A lone tryptophan sits among the arginines and small hydrophobic side chains of a largely helical site on our target, a DUF6455 domain-containing protein from Paracoccaceae.

Target sequence: MMGYVEAPKAWGLTRGMGRVVGVNLTDAVVEGWLTRGELADLVDRCQACGRSEDCTRWLAHVVRAEALPAFCPNKAGIESLVAR

Starting minibinder, 94 residues: SRRRRRRARRLLREFRRRVERKFGASMSPMMRMGLADALHLGEHLIAKPGGARAAIRLIRRAIREIRRAKSQSEGSRVIDDLMEEMLDEALRRR

Predicted starting complex, target first:
Amino acid sequence: MMGYVEAPKAWGLTRGMGRVVGVNLTDAVVEGWLTRGELADLVDRCQACGRSEDCTRWLAHVVRAEALPAFCPNKAGIESLVAR
Amino acid sequence: SRRRRRRARRLLREFRRRVERKFGASMSPMMRMGLADALHLGEHLIAKPGGARAAIRLIRRAIREIRRAKSQSEGSRVIDDLMEEMLDEALRRR
């Protein structure tokens, strides 16, 4: 179960990280590129991350990037969804 | 139906306007992004067979909740709840 009701900050940050590299996570789920469970896993990793202040600061200054910062636990998972 | 889809889209625009009117000066970039994402997902749902009826129900409730929200935090929760509910409805119609 995706827990974004119980993890609103992690949910927002996860979606923000996707948007910066051109990934819309809810589109990915609707289109079948990402399962509902995989989306929940991304949010859970973000909630457990502990770097939300660094993430928030980074997102405040970045509109678009080719890659996510190394500190993001969802870097590999989100970047794998970038259109080929 | 075409009529129902038009009504659903009008409600989606009304939801956007109410959120922007109520929180516009204090809306964080994250909340703005959430609103944009919810509106986009709403269009997905409306386009699905039977989706406009579901969207009308969900958006009307969200509008009532925005009217009652007393803070940006509460408003953000309304947007997030709407997004979750619309995602679930859209997945049922794949």

All the structures and binding effects described here come from computation, and none from measurement.

The binder meets the target with its second and fourth helices. On helix 2, Asp37 forms salt bridges with the target's Arg15 and Arg19, while His40 and His44 hydrogen-bond to target Asp27. Helix 4 lies across the target's Trp11, Val29 and Arg36. Each variant is made from the current lead, initially this starting design, and compared with it.

Problem: What does D80N, in helix 4, do to the starting design?

Solution: Predicted affinity falls. Binder Asp80 rests against target Trp11 and forms a salt bridge with Arg15. The neutral asparagine keeps the tryptophan contact but gives up the bridge, which may explain the loss in this setting.

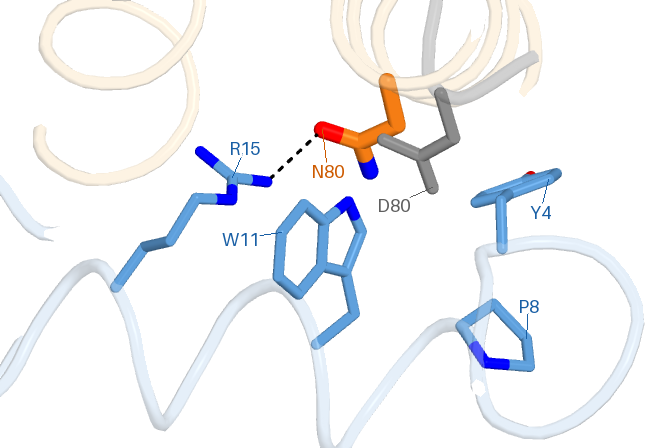
D80N near target Trp11 and Arg15, with the old side chain in gray, the new one in orange and target residues in blue. The close-ups each come from a single predicted structure, whose polar contacts are dashed; some don't hold up in repeat predictions, and the text doesn't count them.

Problem: How does L41F fare in helix 2?

Solution: The variant is a poorer predicted binder. Leu41 only grazes the target's Thr26 and Val30, and with phenylalanine the complex cannot be modelled reliably. The space may not suit a rigid aromatic ring.

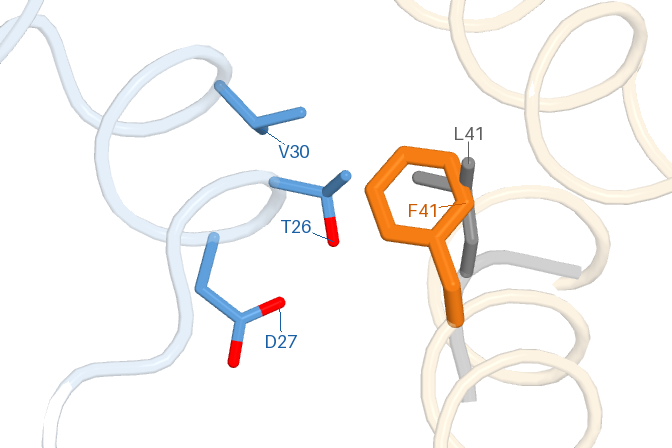
L41F beside target Thr26, Asp27 and Val30.

Problem: What happens with G34P, in the same helix?

Solution: Predicted affinity falls sharply. Gly34 lies just within reach of target Arg15, and the proline variant has no dependable binding mode. Proline lacks a backbone amide hydrogen, so it plausibly distorts the helix that carries Asp37.

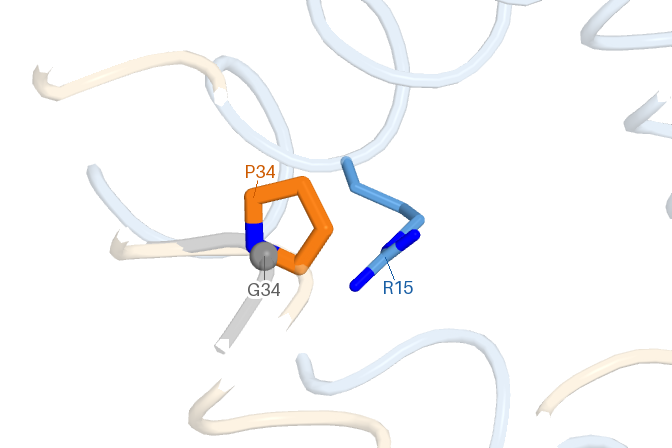
G34P beside target Arg15.

Problem: What is the effect of D88Y in helix 4?

Solution: It makes a poorer predicted binder. Asp88 pairs with the target's Arg36, a salt bridge that neutral tyrosine cannot form. The variant's placement is uncertain, and the missing charge is a likely reason.

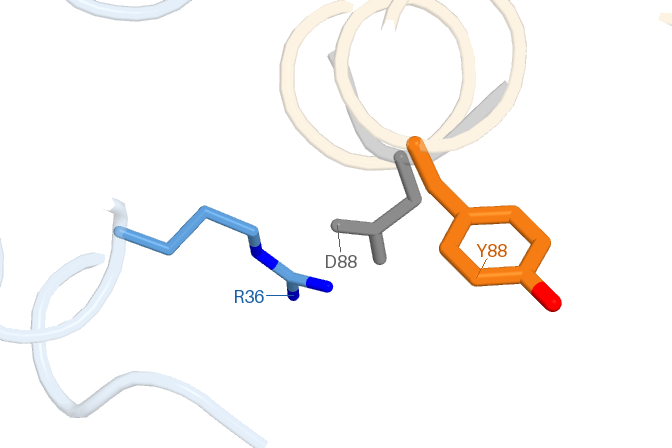
D88Y beside target Arg36.

Problem: What about L91V, one turn farther along?

Solution: Predicted affinity rises substantially, and this variant becomes the current lead. Leu91 lies against target Val29 and Arg36, whereas the shorter valine only brushes Val29. Meanwhile, binder Leu87 gains contact with target Thr26, and binder Arg94 with target Val30. Trimming one side chain seems to let its neighbors settle closer.

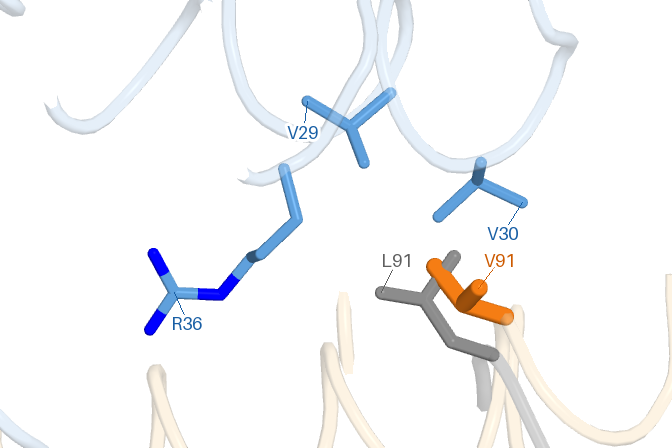
L91V with target Val29, Val30 and Arg36.

Problem: How does the new lead respond to H40I+K48N+E85S+A90E?

Solution: It becomes a much poorer predicted binder, with no reliable pose. Isoleucine cannot replace the hydrogen bond from His40 to target Asp27. Binder Lys48 and Ala90 lightly touch target Val30, and Glu85 has no steady partner. The lost bond or a new charge beside the valine could be responsible, but the effects cannot be separated.

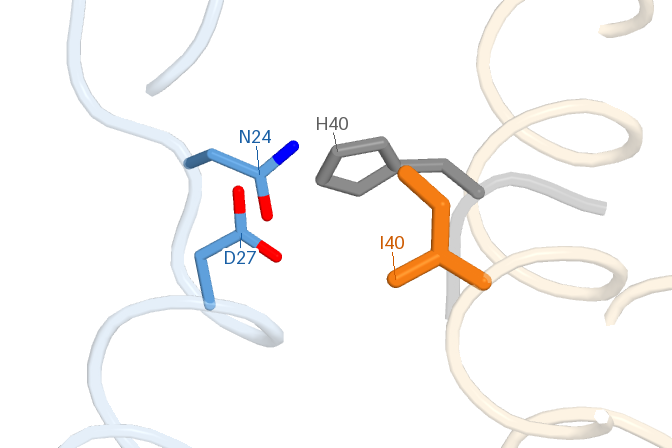
H40I near target Asn24 and Asp27.

Problem: What does R92Y do near the end of helix 4?

Solution: Predicted affinity falls. Neither the arginine nor the tyrosine keeps steady contact with the target, so the contacts leave this result unexplained.

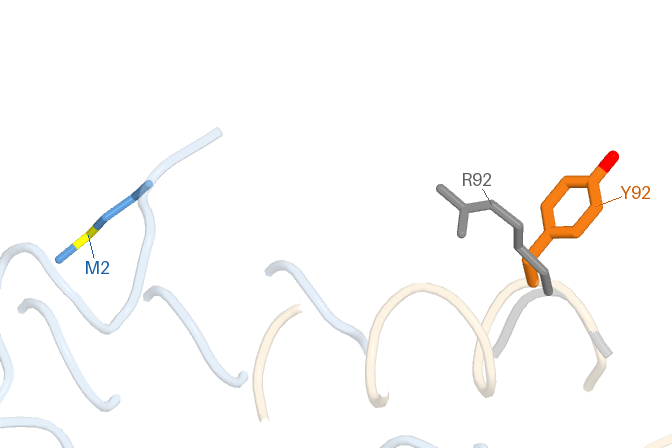
R92Y with target Met2.

Problem: What follows from M83S, earlier in that helix?

Solution: The variant is a far poorer predicted binder and cannot be docked with confidence. Met83 nestles against the target's Trp11 and Arg15. A flexible, nonpolar chain suits both an indole ring and an arginine's hydrocarbon stem, and serine is probably too short and polar to cover them.

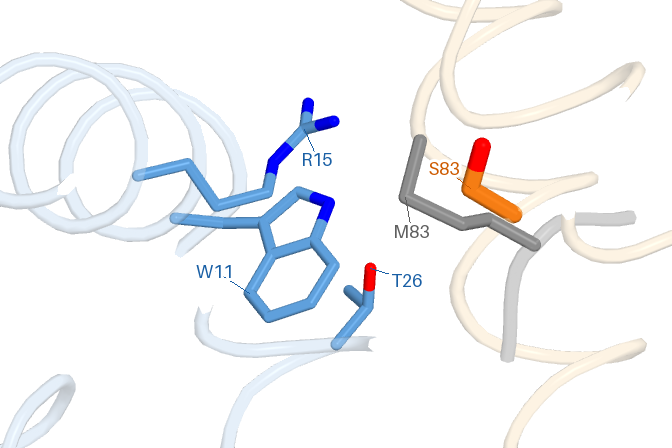
M83S with target Trp11, Arg15 and Thr26.

Problem: How does the isomer swap L87I turn out?

Solution: Predicted affinity drops steeply. Leu87 touches the target's Thr26, Val29 and Arg36. Isoleucine keeps Thr26 and picks up Tyr4, but loses Val29 and Arg36. Since the side chains are the same size, shape appears to matter here.

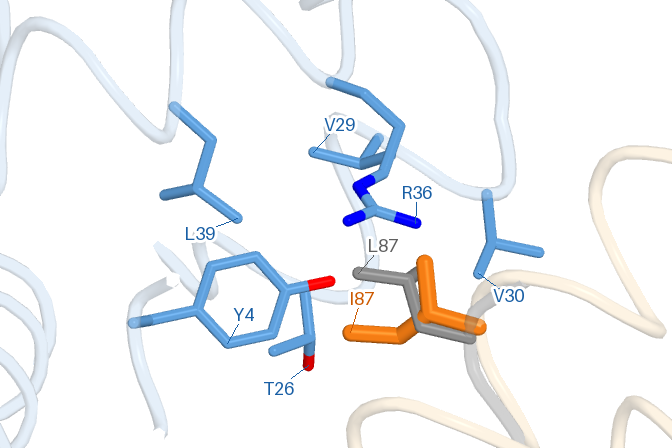
L87I among target Tyr4, Thr26, Val29 and Arg36.

Problem: What is the combined effect of L41A+D80N+E85S+R94Y?

Solution: The result is a much poorer predicted binder whose position on the target is unresolved. In the lead, Leu41 meets target Thr26, Asp80 meets Trp11 and Arg94 meets Val30, while Glu85 has no regular contact. Several packing sites change together, so no single substitution can take the blame.

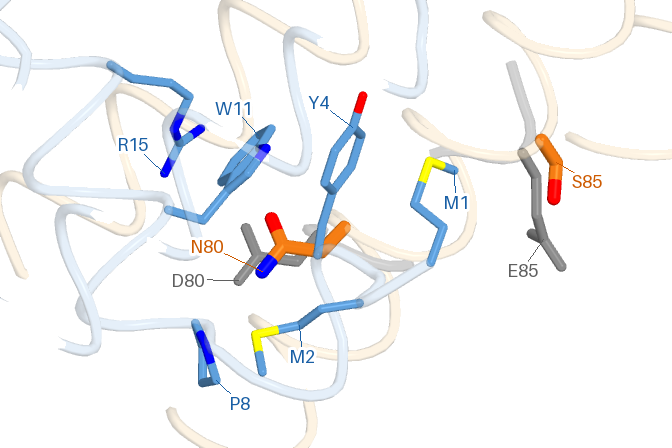
D80N and E85S with target residues including Met2, Tyr4, Trp11 and Arg15.

Problem: What does D80Q do on its own?

Solution: Predicted affinity falls a long way, and no trustworthy pose emerges. In this lead, Asp80 sits against target Trp11 without a steady salt bridge, so a broken bridge is not a sufficient explanation. The longer glutamine may fit poorly beside the ring.

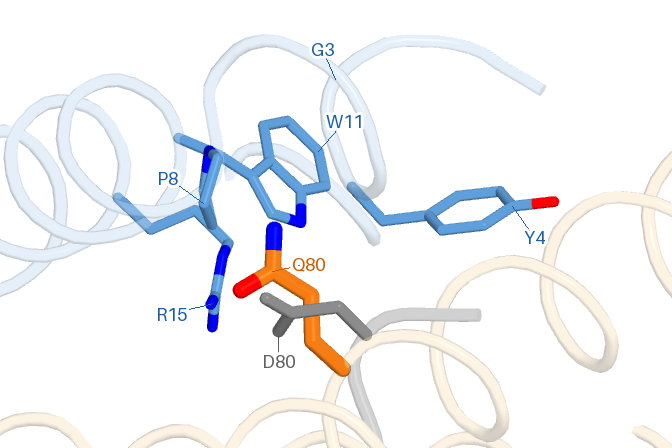
D80Q near target Tyr4, Pro8, Trp11 and Arg15.

Problem: How does A90V play out in helix 4?

Solution: It gives a far poorer predicted binder. Valine presses on target Val30, which alanine only skims, and binder Glu84 gains contact with target Arg36. However, binder Leu87 loses Thr26 and Arg94 loses Val30, the very contacts that arrived with L91V. The added bulk may prop the helix away again.

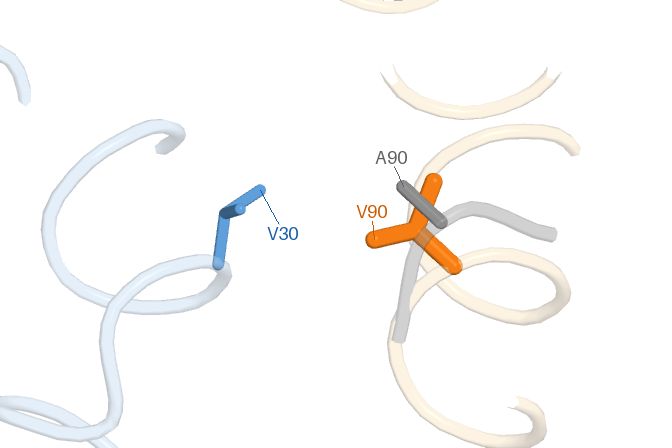
A90V beside target Val30.

Problem: What does E85D change?

Solution: Predicted affinity is essentially unchanged, and the lead stays. Neither acid has a lasting target contact, and the charge is preserved. Binder His44 picks up a contact with target Val30, to no evident benefit.

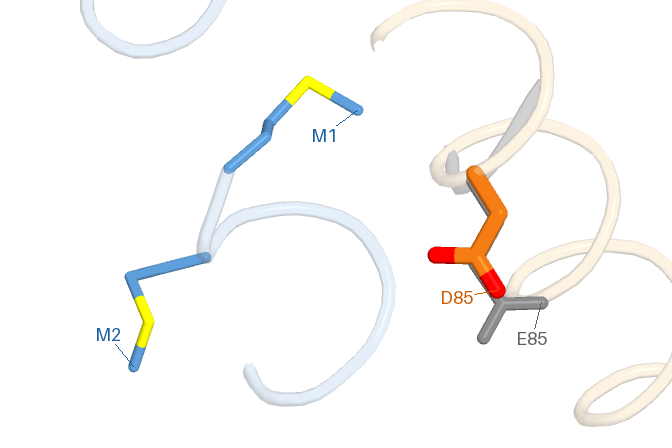
E85D with target Met1 and Met2.

Problem: Back in helix 2, what comes of L41H?

Solution: The variant is a much poorer predicted binder, with an uncertain binding mode. Leu41 now packs against target Thr26. Histidine, like phenylalanine earlier, replaces an aliphatic chain with a flat ring, and its polarity may add to the mismatch.

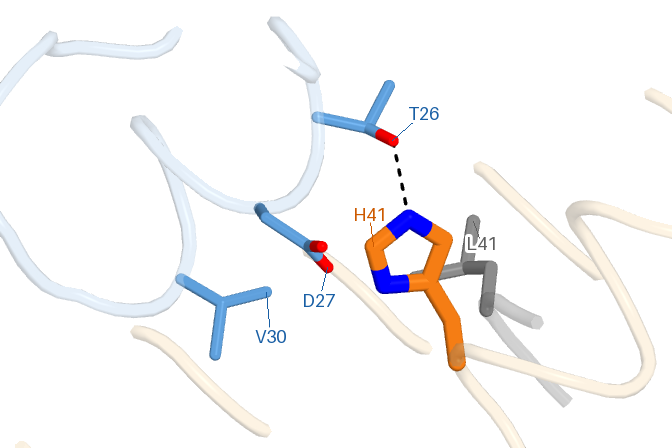
L41H beside target Thr26, Asp27 and Val30.

Problem: And H44R, a turn along that helix?

Solution: Predicted affinity rises, making this the current lead. His44 hydrogen-bonds to target Asp27, while arginine forms salt bridges with both Asp27 and Glu31. Its reach and positive charge suit this acidic patch, apparently outweighing the loss of contact between binder Leu87 and target Arg36.

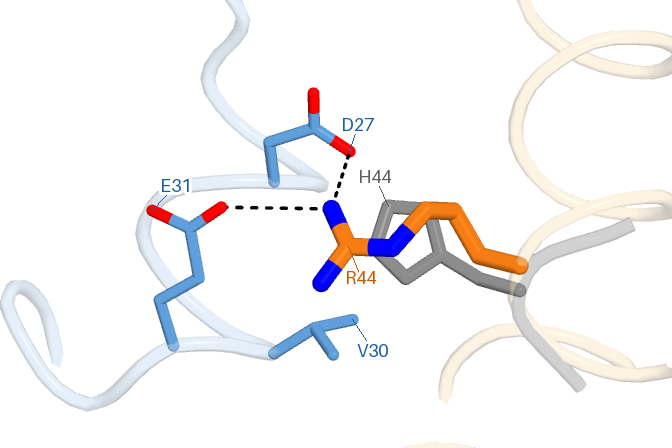
H44R with target Asp27, Val30 and Glu31.

Problem: What does the charge reversal R7E do in helix 1?

Solution: Predicted affinity holds about level, so the substitution is not kept. The position is away from the interface, and neither side chain engages the target.

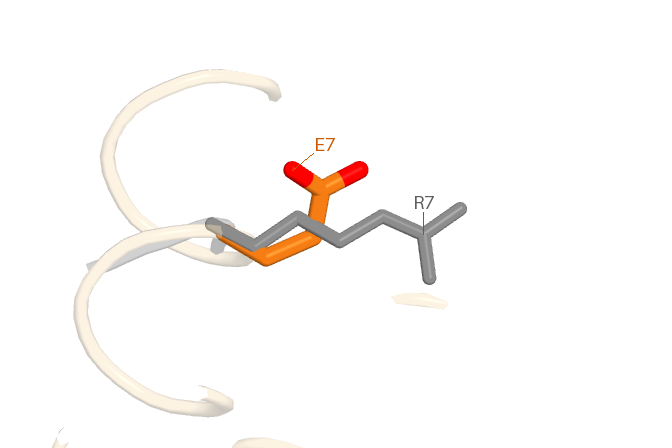
R7E, with no target residue close enough to be drawn.

Problem: How does G34D compare with the lead?

Solution: It is a poorer predicted binder. The aspartate gains a salt bridge with target Arg15, which glycine hardly reaches, but binder Ala90 loses contact with target Val30. Together with the proline result, this suggests that the position has little room for a side chain, even one of complementary charge.

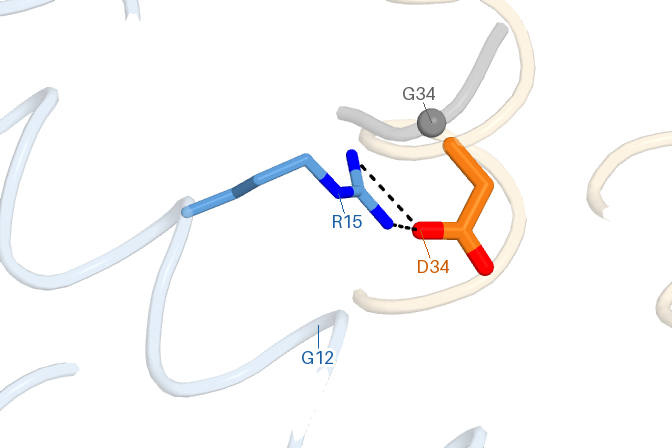
G34D near target Gly12 and Arg15.

Problem: Where does K48Y+D80E+E84D+L87M leave the design?

Solution: Predicted affinity falls, despite many new contacts. Binder Tyr48 leans on target Val30. Glu80 touches Tyr4 and Trp11 but lacks the Arg15 salt bridge that Asp80 makes in this lead. Asp84 gains a bridge to target Arg36, and Met87 reaches Arg36 and Leu39, though both lose Met2. The cause cannot be isolated, but a broader interface evidently need not fit better.

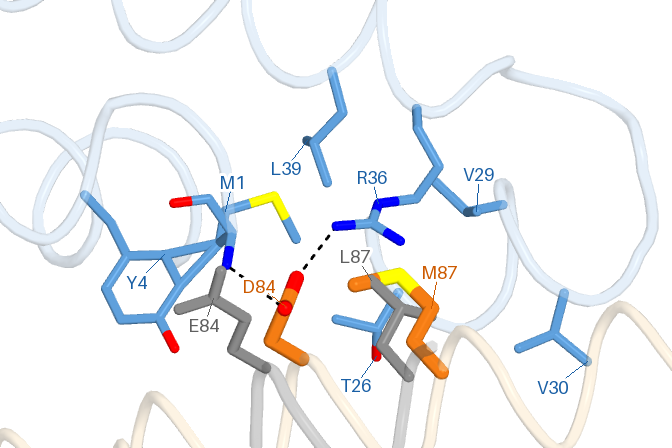
L87M and E84D with target residues including Tyr4, Val29, Arg36 and Leu39.

Problem: What does M33Q+D80N+D81Q+E84D do?

Solution: The variant is a better predicted binder and takes over as the current lead. Binder Gln33 keeps Met33's contact with target Arg19 but lets go of Gly12, Arg15 and Gly16. Asn80 trades the Arg15 bridge for packing against Trp11, and Gln81 remains peripheral.

Binder Asp84 retains Glu84's contacts with target Met2 and Tyr4, and adds Val5, a hydrogen bond to Tyr4 and a salt bridge with Arg36. Binder Asp88 and Val91 also close in on target Arg36 and Val29, respectively. E84D is a tempting explanation, but it is never tested alone and also appears in the previous variant. Since D80N by itself lowers the starting design's predicted affinity, the credit belongs to the combination.

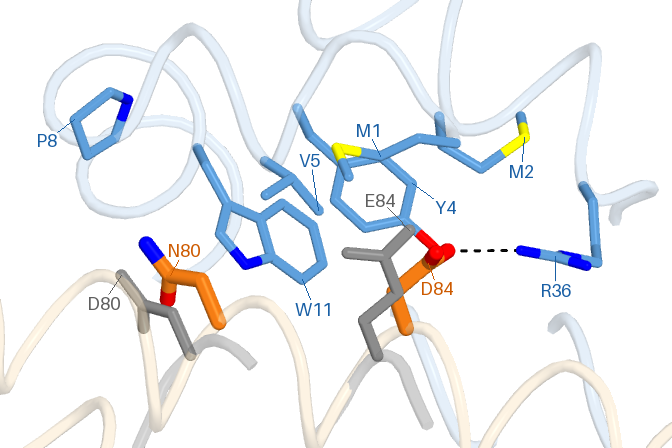
E84D and D80N with target residues including Met2, Tyr4, Val5, Trp11 and Arg36.

That variant is the best overall. It carries M33Q+H44R+D80N+D81Q+E84D+L91V, has a confidently modelled interface and is a far better predicted binder than the starting design.

Final sequence: SRRRRRRARRLLREFRRRVERKFGASMSPMMRQGLADALHLGERLIAKPGGARAAIRLIRRAIREIRRAKSQSEGSRVINQLMDEMLDEAVRRR

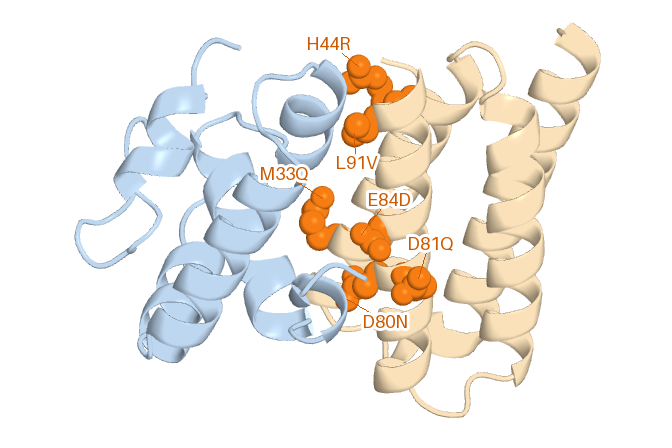
The final complex, with the target in pale blue, the binder in pale orange and side chains that differ from the start as orange spheres.

So what does this target want? The predictions favor a binder that matches its charged patches. On helix 2, that means Asp37 facing the target's Arg15 and Arg19, His40 hydrogen-bonding to Asp27, and Arg44 spanning Asp27 and Glu31. On helix 4, acids at 84 and 88 face target Arg36.

Between those patches, the models favor carefully sized nonpolar side chains: Met83 against target Trp11 and Arg15, leucines at 41 and 87 by Thr26, and small residues, Ala90 and Val91, over Val30 and Val29. Binder position 80 appears to suit a short side chain beside Trp11, either aspartate or, in the final combination, asparagine.

The predictions argue against proline or aspartate in place of Gly34, rings at 41, serine at 83, isoleucine at 87, tyrosine at 88 or 92, and extra bulk at 90 or 91. A new contact seems to help only when the rest of the interface can still settle into place.